# Designing a minibinder for a Cystobacter TIGR02265 family protein

Target sequence: MTPTHTTRGLFVRSFQAAVLALGEGDAEVLERCRQVWAQHDTYVDSFYYPSRLQLEVLDVALSPLAARHGGPARVLRMLGRRCVRDFLASHIGRALLVAAGSDARRLLSHAPEAYRIAVSGSVHSLRWLGPNHCEWTMHRDFMPMPFQEGVIQGLFEEARILGVTVFGRQLDTLEGAYDISWR

Starting binder sequence: MKDDKVLKKFKKELAKLFKKEDFKFPDPEFVEKLMEIVAKMMEEGGKDGELSPEEADILFKLLVAIFDRFFSNFDEKDFEEELEELEEEE

In silico complex, binder last:
Amino acid sequence: MTPTHTTRGLFVRSFQAAVLALGEGDAEVLERCRQVWAQHDTYVDSFYYPSRLQLEVLDVALSPLAARHGGPARVLRMLGRRCVRDFLASHIGRALLVAAGSDARRLLSHAPEAYRIAVSGSVHSLRWLGPNHCEWTMHRDFMPMPFQEGVIQGLFEEARILGVTVFGRQLDTLEGAYDISWR
Amino acid sequence: MKDDKVLKKFKKELAKLFKKEDFKFPDPEFVEKLMEIVAKMMEEGGKDGELSPEEADILFKLLVAIFDRFFSNFDEKDFEEELEELEEEE
């Protein structure tokens, strides 16, 4: 049984924008992406769409984009960083940043809940390993680890928290752990 | 520690919303307006006086609770059903 996993239209549209930006100049790849997006007549920020949509886009675009942008992991990190920046401009994202107040521990204490509003179907937990060190585990996560590394990196960048290091590990098929430290 | 100042302000803004708008529940536009109210309260906290970290936590949790309660998607049900299927061998 495949878990049900949905993504809010705001995040879907942010992903579309990121793919279009990174794929500029490759009309064939972008046309294939548009065929995937044509599964839905419209993309409304507050609606939910199957998260497999994102995986279908990666299926057609990742290799061409990787060839242009220095490899698949780098492209995935760029996509994740761009997507979280757009999410953080939303009402929920702005509220998260205010609650964080440029404090990494406060940011991380709220970020999994904000994530679950944008993307449902995954389960998140935190393990505090020290005052400047946290492990964020994502269960039932279908996105590749570098994408989530980019999301976390972008989250810290938008919160203006410097010196962050993010390192992902695959614990199981659908379980990733992200080791996060900051100065 | 309990701080009902923020909740009172939220209740006042909510009352204004219902007075000015003809929403039928649940309505995506209603949820967006509620989230906008909370976000504005958090942003304006810096203009009218500093929003304490505790008050910011309360407002953020309120925002999440509003979303979960009124606009939590159909996927929570599907997710729970899939968990039950994964547990059927107990």

The target is a TIGR02265 family protein from Cystobacter, or possibly one domain of it. The site is mostly helical, spanning His91 to Ala99 and Arg106 to Ile117, with Arg8 and Tyr48 on strands and Ser46 in a loop. The structures and outcomes here are all model-based predictions, untested by experiment.

Each design makes replacements in the incumbent, the best binder so far, and is compared with it. The first incumbent is the 90-residue starting binder, which the model cannot place confidently on the target.

## The binder's helices

How does E36R/E43L, in the binder's second helix, rate as a modification? Harmful to binding, most likely. Two acids give way to a base and a hydrophobic residue, but neither version has a reliable pose, so contacts cannot explain the decline. The starting binder stays.

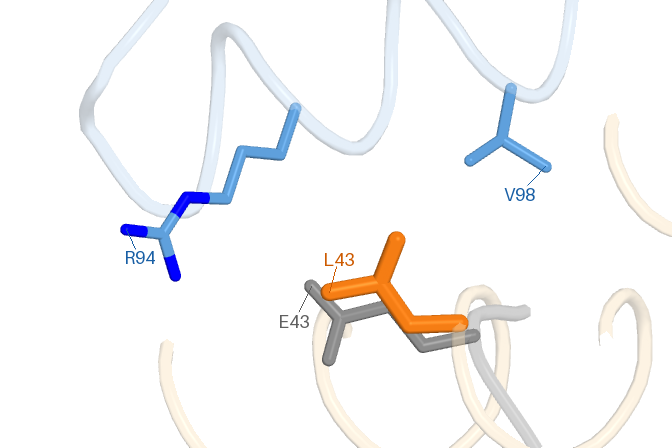
E43L with target Arg94 and Val98; in the close-ups, the old side chain is gray, the new one orange and target residues blue. Throughout, dashed lines are the polar contacts of just the one model drawn; the text counts only contacts that most of the models share.

How does F79Y, in the fourth helix, alter the interaction? It is predicted to leave it about the same. The ring gains a hydroxyl, the pose remains uncertain, and the replacement is not kept.

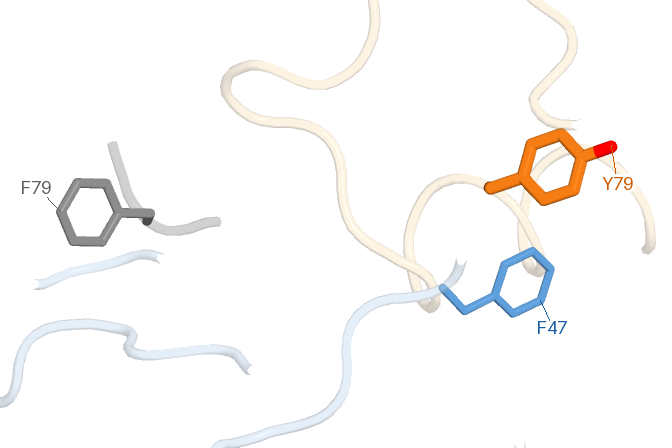
F79Y with target Phe47, the old binder laid onto the new pose.

Is D57N/L63F, in the third helix, an upgrade or a downgrade? A predicted downgrade. It removes a negative charge and enlarges a hydrophobic side chain. With the pose still unsettled, neither replacement can be singled out, and both are dropped.

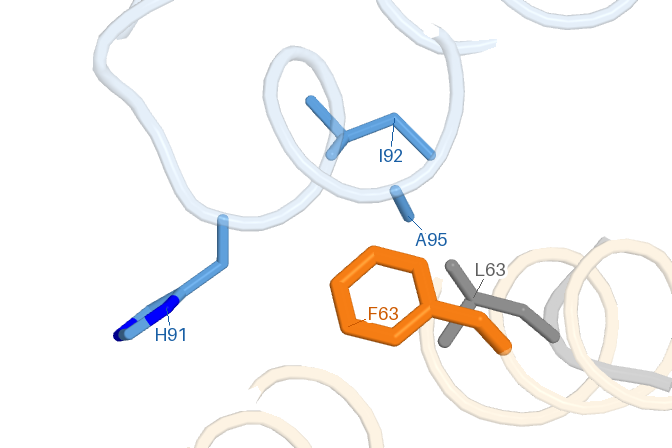
L63F with target His91, Ile92 and Ala95.

## Around target His91 and Tyr48

Does A39V, in the second helix, improve binding? Yes, the predicted improvement is large. The binder now takes a confident pose, with Val39 resting against the target's His91 and Arg94. Valine's extra methyl groups plausibly fill space that alanine leaves open beside the histidine ring and the arginine's hydrocarbon stem. This design becomes the incumbent.

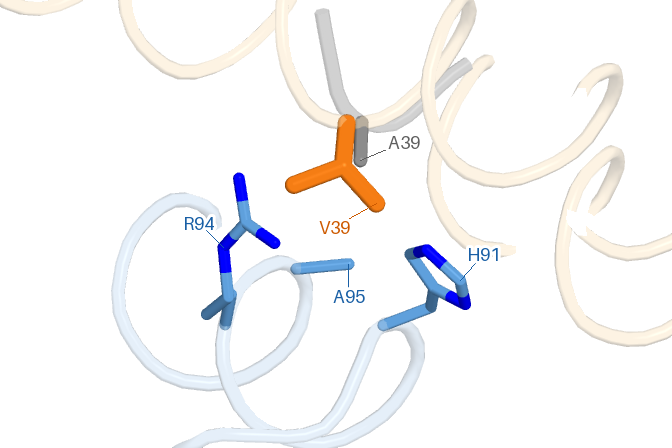
A39V with target His91, Arg94 and Ala95.

Is F71L, in the third helix, likely to improve, impair or maintain binding? It likely impairs it severely. Binder Phe71 lies against target Ser46. Leucine meets Tyr48 instead, while the binder's Phe70 takes over at Ser46. That rearrangement apparently cannot make up for the broad aromatic ring, so Phe71 stays.

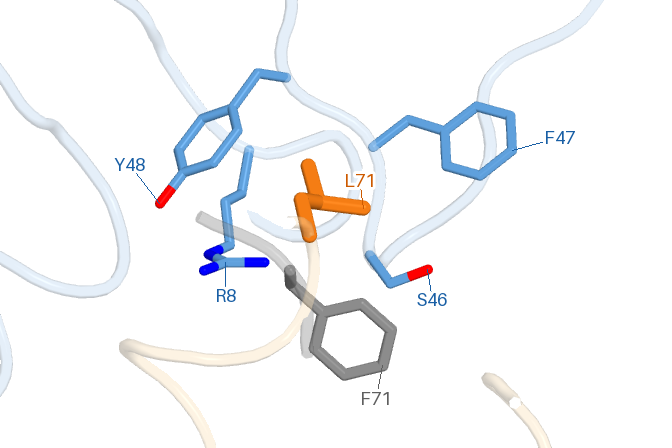
F71L with target Arg8, Ser46, Phe47 and Tyr48.

How does E32R, in the second helix, rate? Harmful, most likely. Binder Glu32 nestles against target His91, whereas arginine only grazes it. The loss may reflect poorer packing, or a positive charge brought toward a basic stretch of the target. Glu32 is retained.

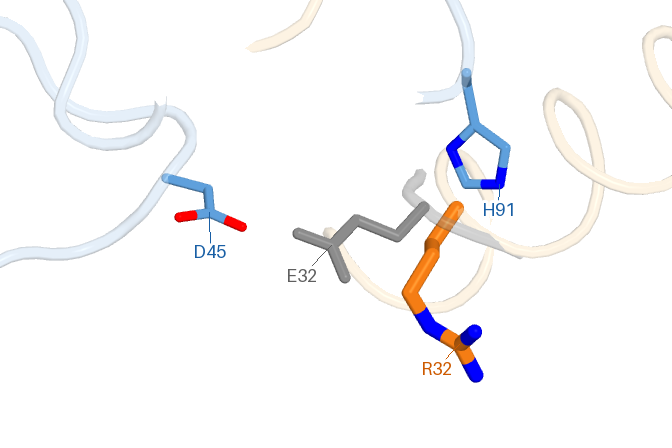
E32R with target Asp45 and His91.

How does F67D, in the third helix, alter the interaction? The model predicts that it is enhanced. Binder Phe67 packs against the target's Arg8, Tyr48 and Ile117. Aspartate keeps the Ile117 contact, gives up Tyr48 and forms a salt bridge with Arg8, while binder Leu63 loosens from target Ile92. Pairing the arginine's charge seems worth more than the lost packing. The incumbent now carries A39V/F67D.

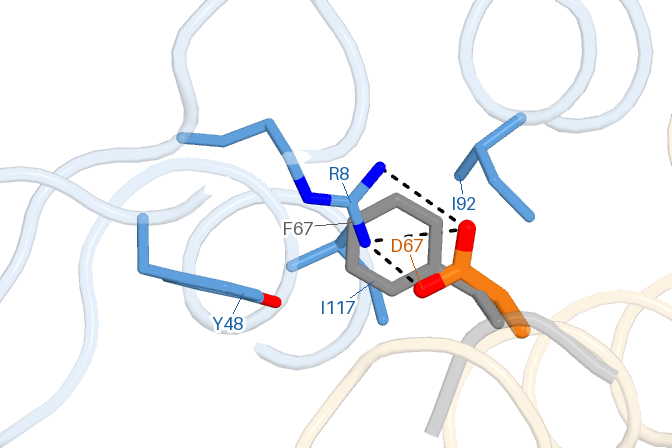
F67D with target Arg8, Tyr48, Ile92 and Ile117.

## Along the binder's third helix

Is P53D an upgrade or a downgrade? Neither; it is a sideways move in predicted binding. Binder Pro53 hydrogen-bonds to target Arg106 through its backbone. Aspartate preserves that bond and adds packing and a salt bridge with the same arginine, to no clear benefit. Ion pairs exposed to water often gain little, which may be the case here. Pro53 stays.

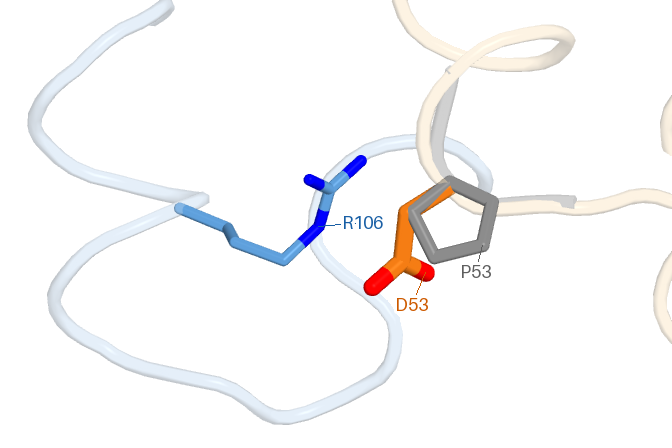
P53D with target Arg106.

Does L63V improve binding? No, it is computed to be neither better nor worse. Binder Leu63 only brushes the target's Ile92 and Ala95, and valine settles more closely against them. Meanwhile, binder Phe60 trades contact with target Ala114 for Ala99. The hydrophobic packing seems to be redistributed without a net gain, and Leu63 is kept.

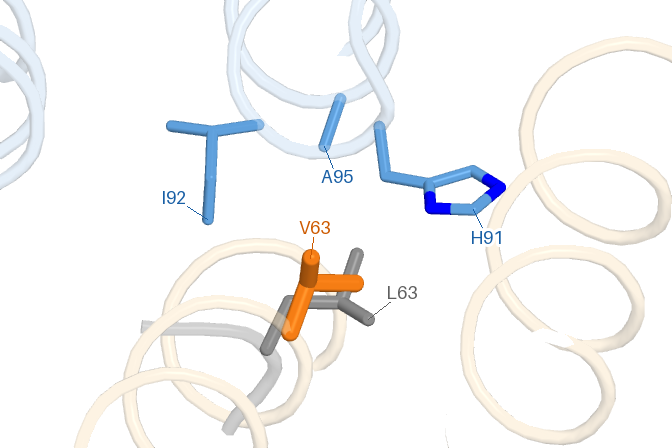
L63V with target His91, Ile92 and Ala95.

## The second helix and the surrounding interface

Is M42Y, in the second helix, likely to improve, impair or maintain binding? It likely impairs it greatly. Binder Met42 fits against the target's Ala95 and Val98, but with tyrosine the model loses confidence in the pose. A flexible, nonpolar chain can probably mold itself to this patch where a rigid ring with a polar tip cannot. Met42 stays.

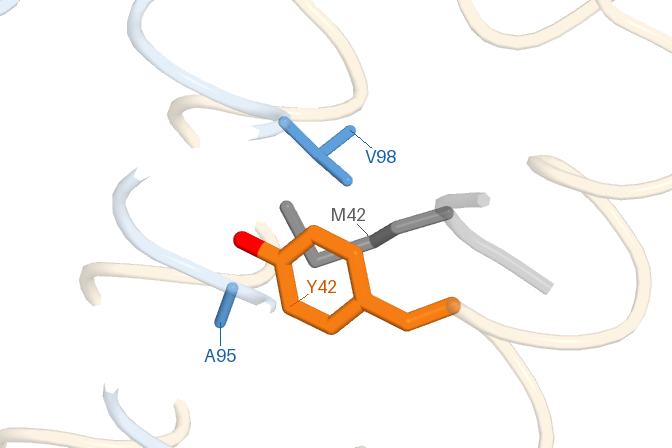
M42Y with target Ala95 and Val98.

How does E36I/D67R, spanning the second and third helices, rate? Very harmful, most likely. In the incumbent, Glu36 packs against and hydrogen-bonds to target His91 and forms a salt bridge with Arg94, while Asp67 pairs with Arg8. The new design has no dependable pose. Isoleucine cannot supply the polar bonds, and arginine at 67 could repel Arg8, but their shares of the damage cannot be separated. Both are discarded.

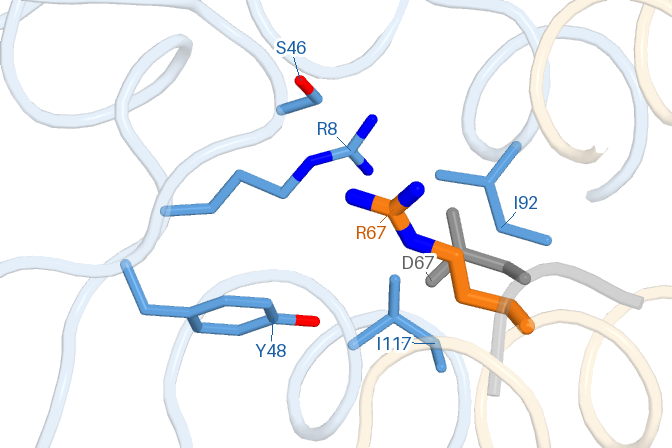
D67R with target Arg8, Ser46, Tyr48, Ile92 and Ile117.

How does E36Y, in the second helix, alter the interaction? It is diminished in the prediction. Tyrosine still leans on target His91, but loses glutamate's hydrogen bond to it and the salt bridge with Arg94. This suggests that packing does only part of the job at binder position 36, and the glutamate stays.

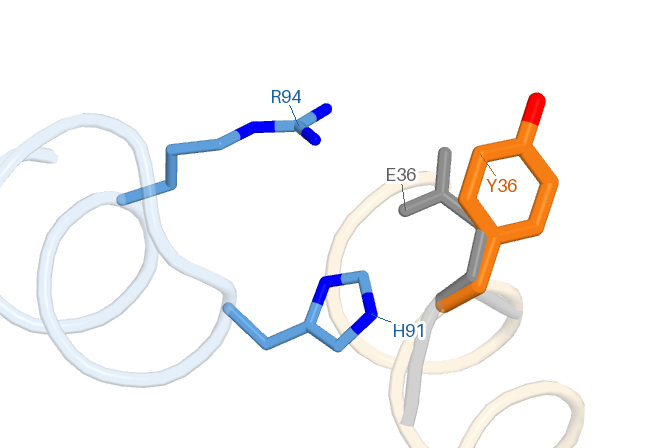
E36Y with target His91 and Arg94.

Is P53R, in the third helix, an upgrade or a downgrade? Neither, according to the model. Proline's backbone hydrogen bond to target Arg106 disappears. The new arginine forms a salt bridge with target Asp103 and packs against Arg106, which also brings like charges together. Since aspartate made little difference here too, the position appears tolerant of either charge. The incumbent is unchanged.

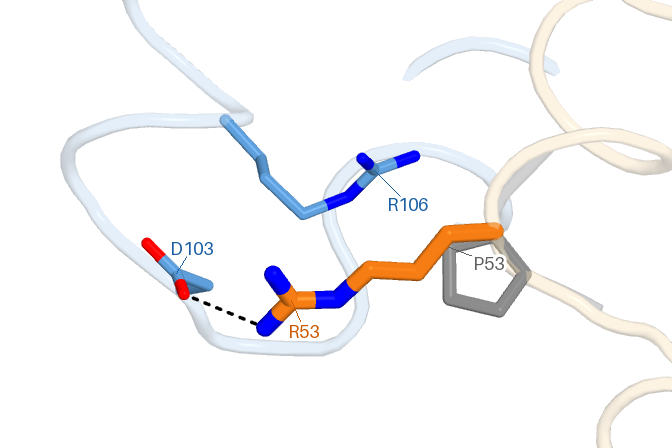
P53R with target Asp103 and Arg106.

Does E36P, in the second helix, improve binding? No, it is a large predicted regression, and the pose becomes uncertain. Like tyrosine, proline lacks the carboxylate that engages the target's His91 and Arg94. It also has no backbone NH and may distort the helix, which could explain why it fares worse than tyrosine. Glu36 again stays.

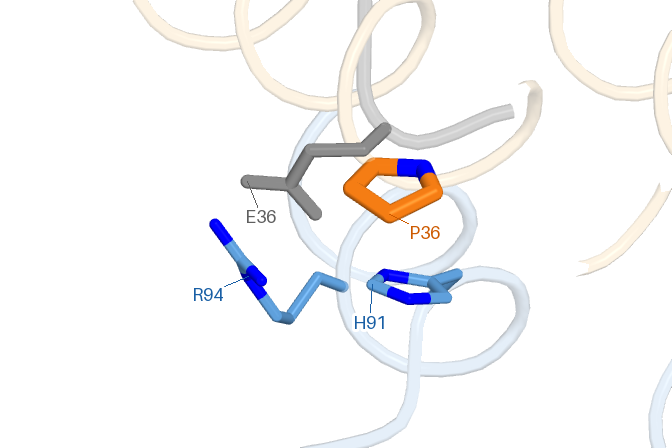
E36P with target His91 and Arg94.

Is E43N, in the second helix, likely to improve, impair or maintain binding? It likely impairs it sharply. Binder Glu43 forms a salt bridge with target Arg94 and lies against Val98; with asparagine, the binder can no longer be placed reliably. The shorter, neutral side chain presumably lacks the charge and reach needed here, so Glu43 is kept.

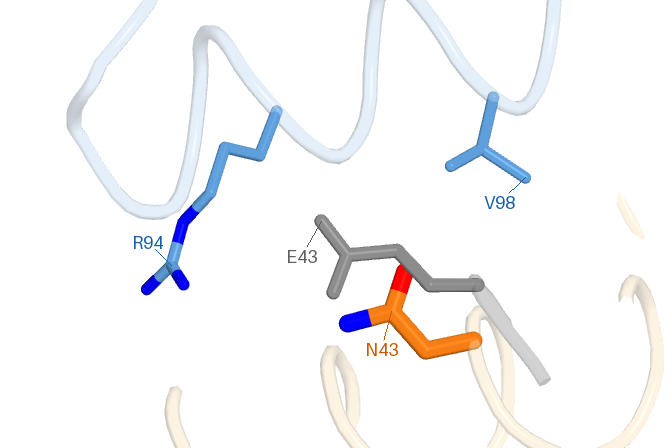
E43N with target Arg94 and Val98.

How does E43L/F74L, in the second helix and the loop after the third, rate? Strongly harmful, most likely. Leu43 maintains the contact with target Val98 but cannot pair with Arg94. At binder position 74, a faint touch on target Tyr48 becomes a faint touch on Phe47. The missing salt bridge fits the E43N result, although F74L may also contribute. Neither replacement is kept.

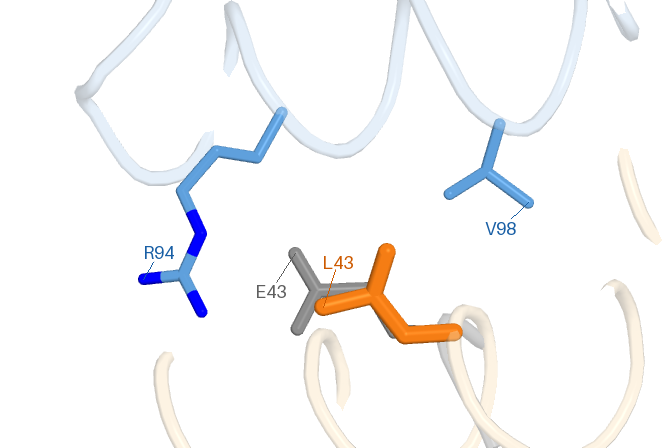
E43L with target Arg94 and Val98.

How does P28L/G46A, at opposite ends of the second helix, alter the interaction? It is predicted to be enhanced. Binder position 28 has no lasting target contact before or after, Ala46 just skims target Val98, and binder Glu32 loses a hydrogen bond to His91. These contacts do not explain the gain. Leucine and alanine generally favor helices more than proline and glycine do, so a steadier helix is one possibility, but neither replacement can be credited alone. This design becomes the incumbent.

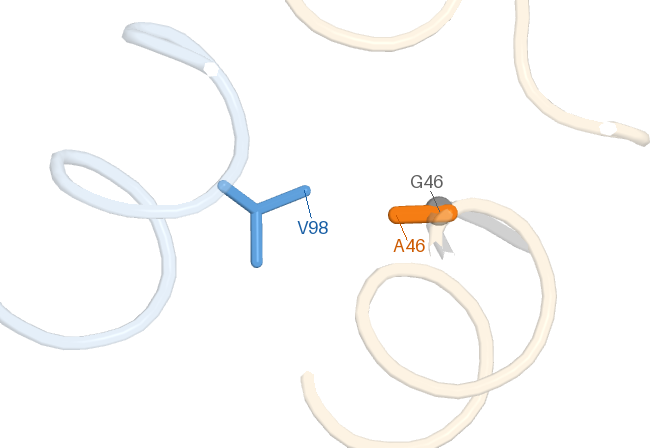
G46A with target Val98.

## The whole interface

The best design is P28L/A39V/F67D/G46A, which has a confident modelled interface and is predicted to bind far better than the starting binder.

Final binder sequence: MKDDKVLKKFKKELAKLFKKEDFKFPDLEFVEKLMEIVVKMMEEGAKDGELSPEEADILFKLLVAIDDRFFSNFDEKDFEEELEELEEEE

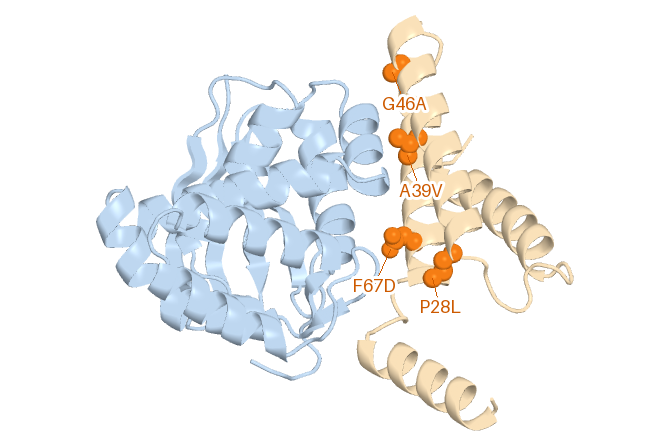
The whole final complex, with the target pale blue, the binder pale orange and side chains that differ from the start as orange spheres.

The predictions favor a binder that lays two helices across the site, combining fitted hydrophobic side chains with acids that meet the target's arginines. On the second helix, they favor compact, branched Val39 against target His91 and Arg94, flexible Met42 against Ala95 and Val98, and glutamates at 36 and 43 to pair with Arg94. On the third, they favor Asp67 opposite target Arg8 and aromatic Phe71 beside Ser46.

Other modelled contacts are never tested in isolation. Binder Asp57 engages target Arg106 and His110, and Asp68 pairs with Arg116. Binder Phe60 sits among target Ala95, Leu96, His110 and Ala114, with further packing from Met35 on His91 and Ile92, Ala56 on Ala99, and Val64 on Glu113.

Binder position 53 appears to accept either charge, and 63 either leucine or valine, while Leu28 and Ala46 are favored as a pair. The predictions argue against removing the acids that face target Arg94, placing arginine at binder position 32, putting proline at 36 or tyrosine at 42, and trading the ring at 71 for leucine.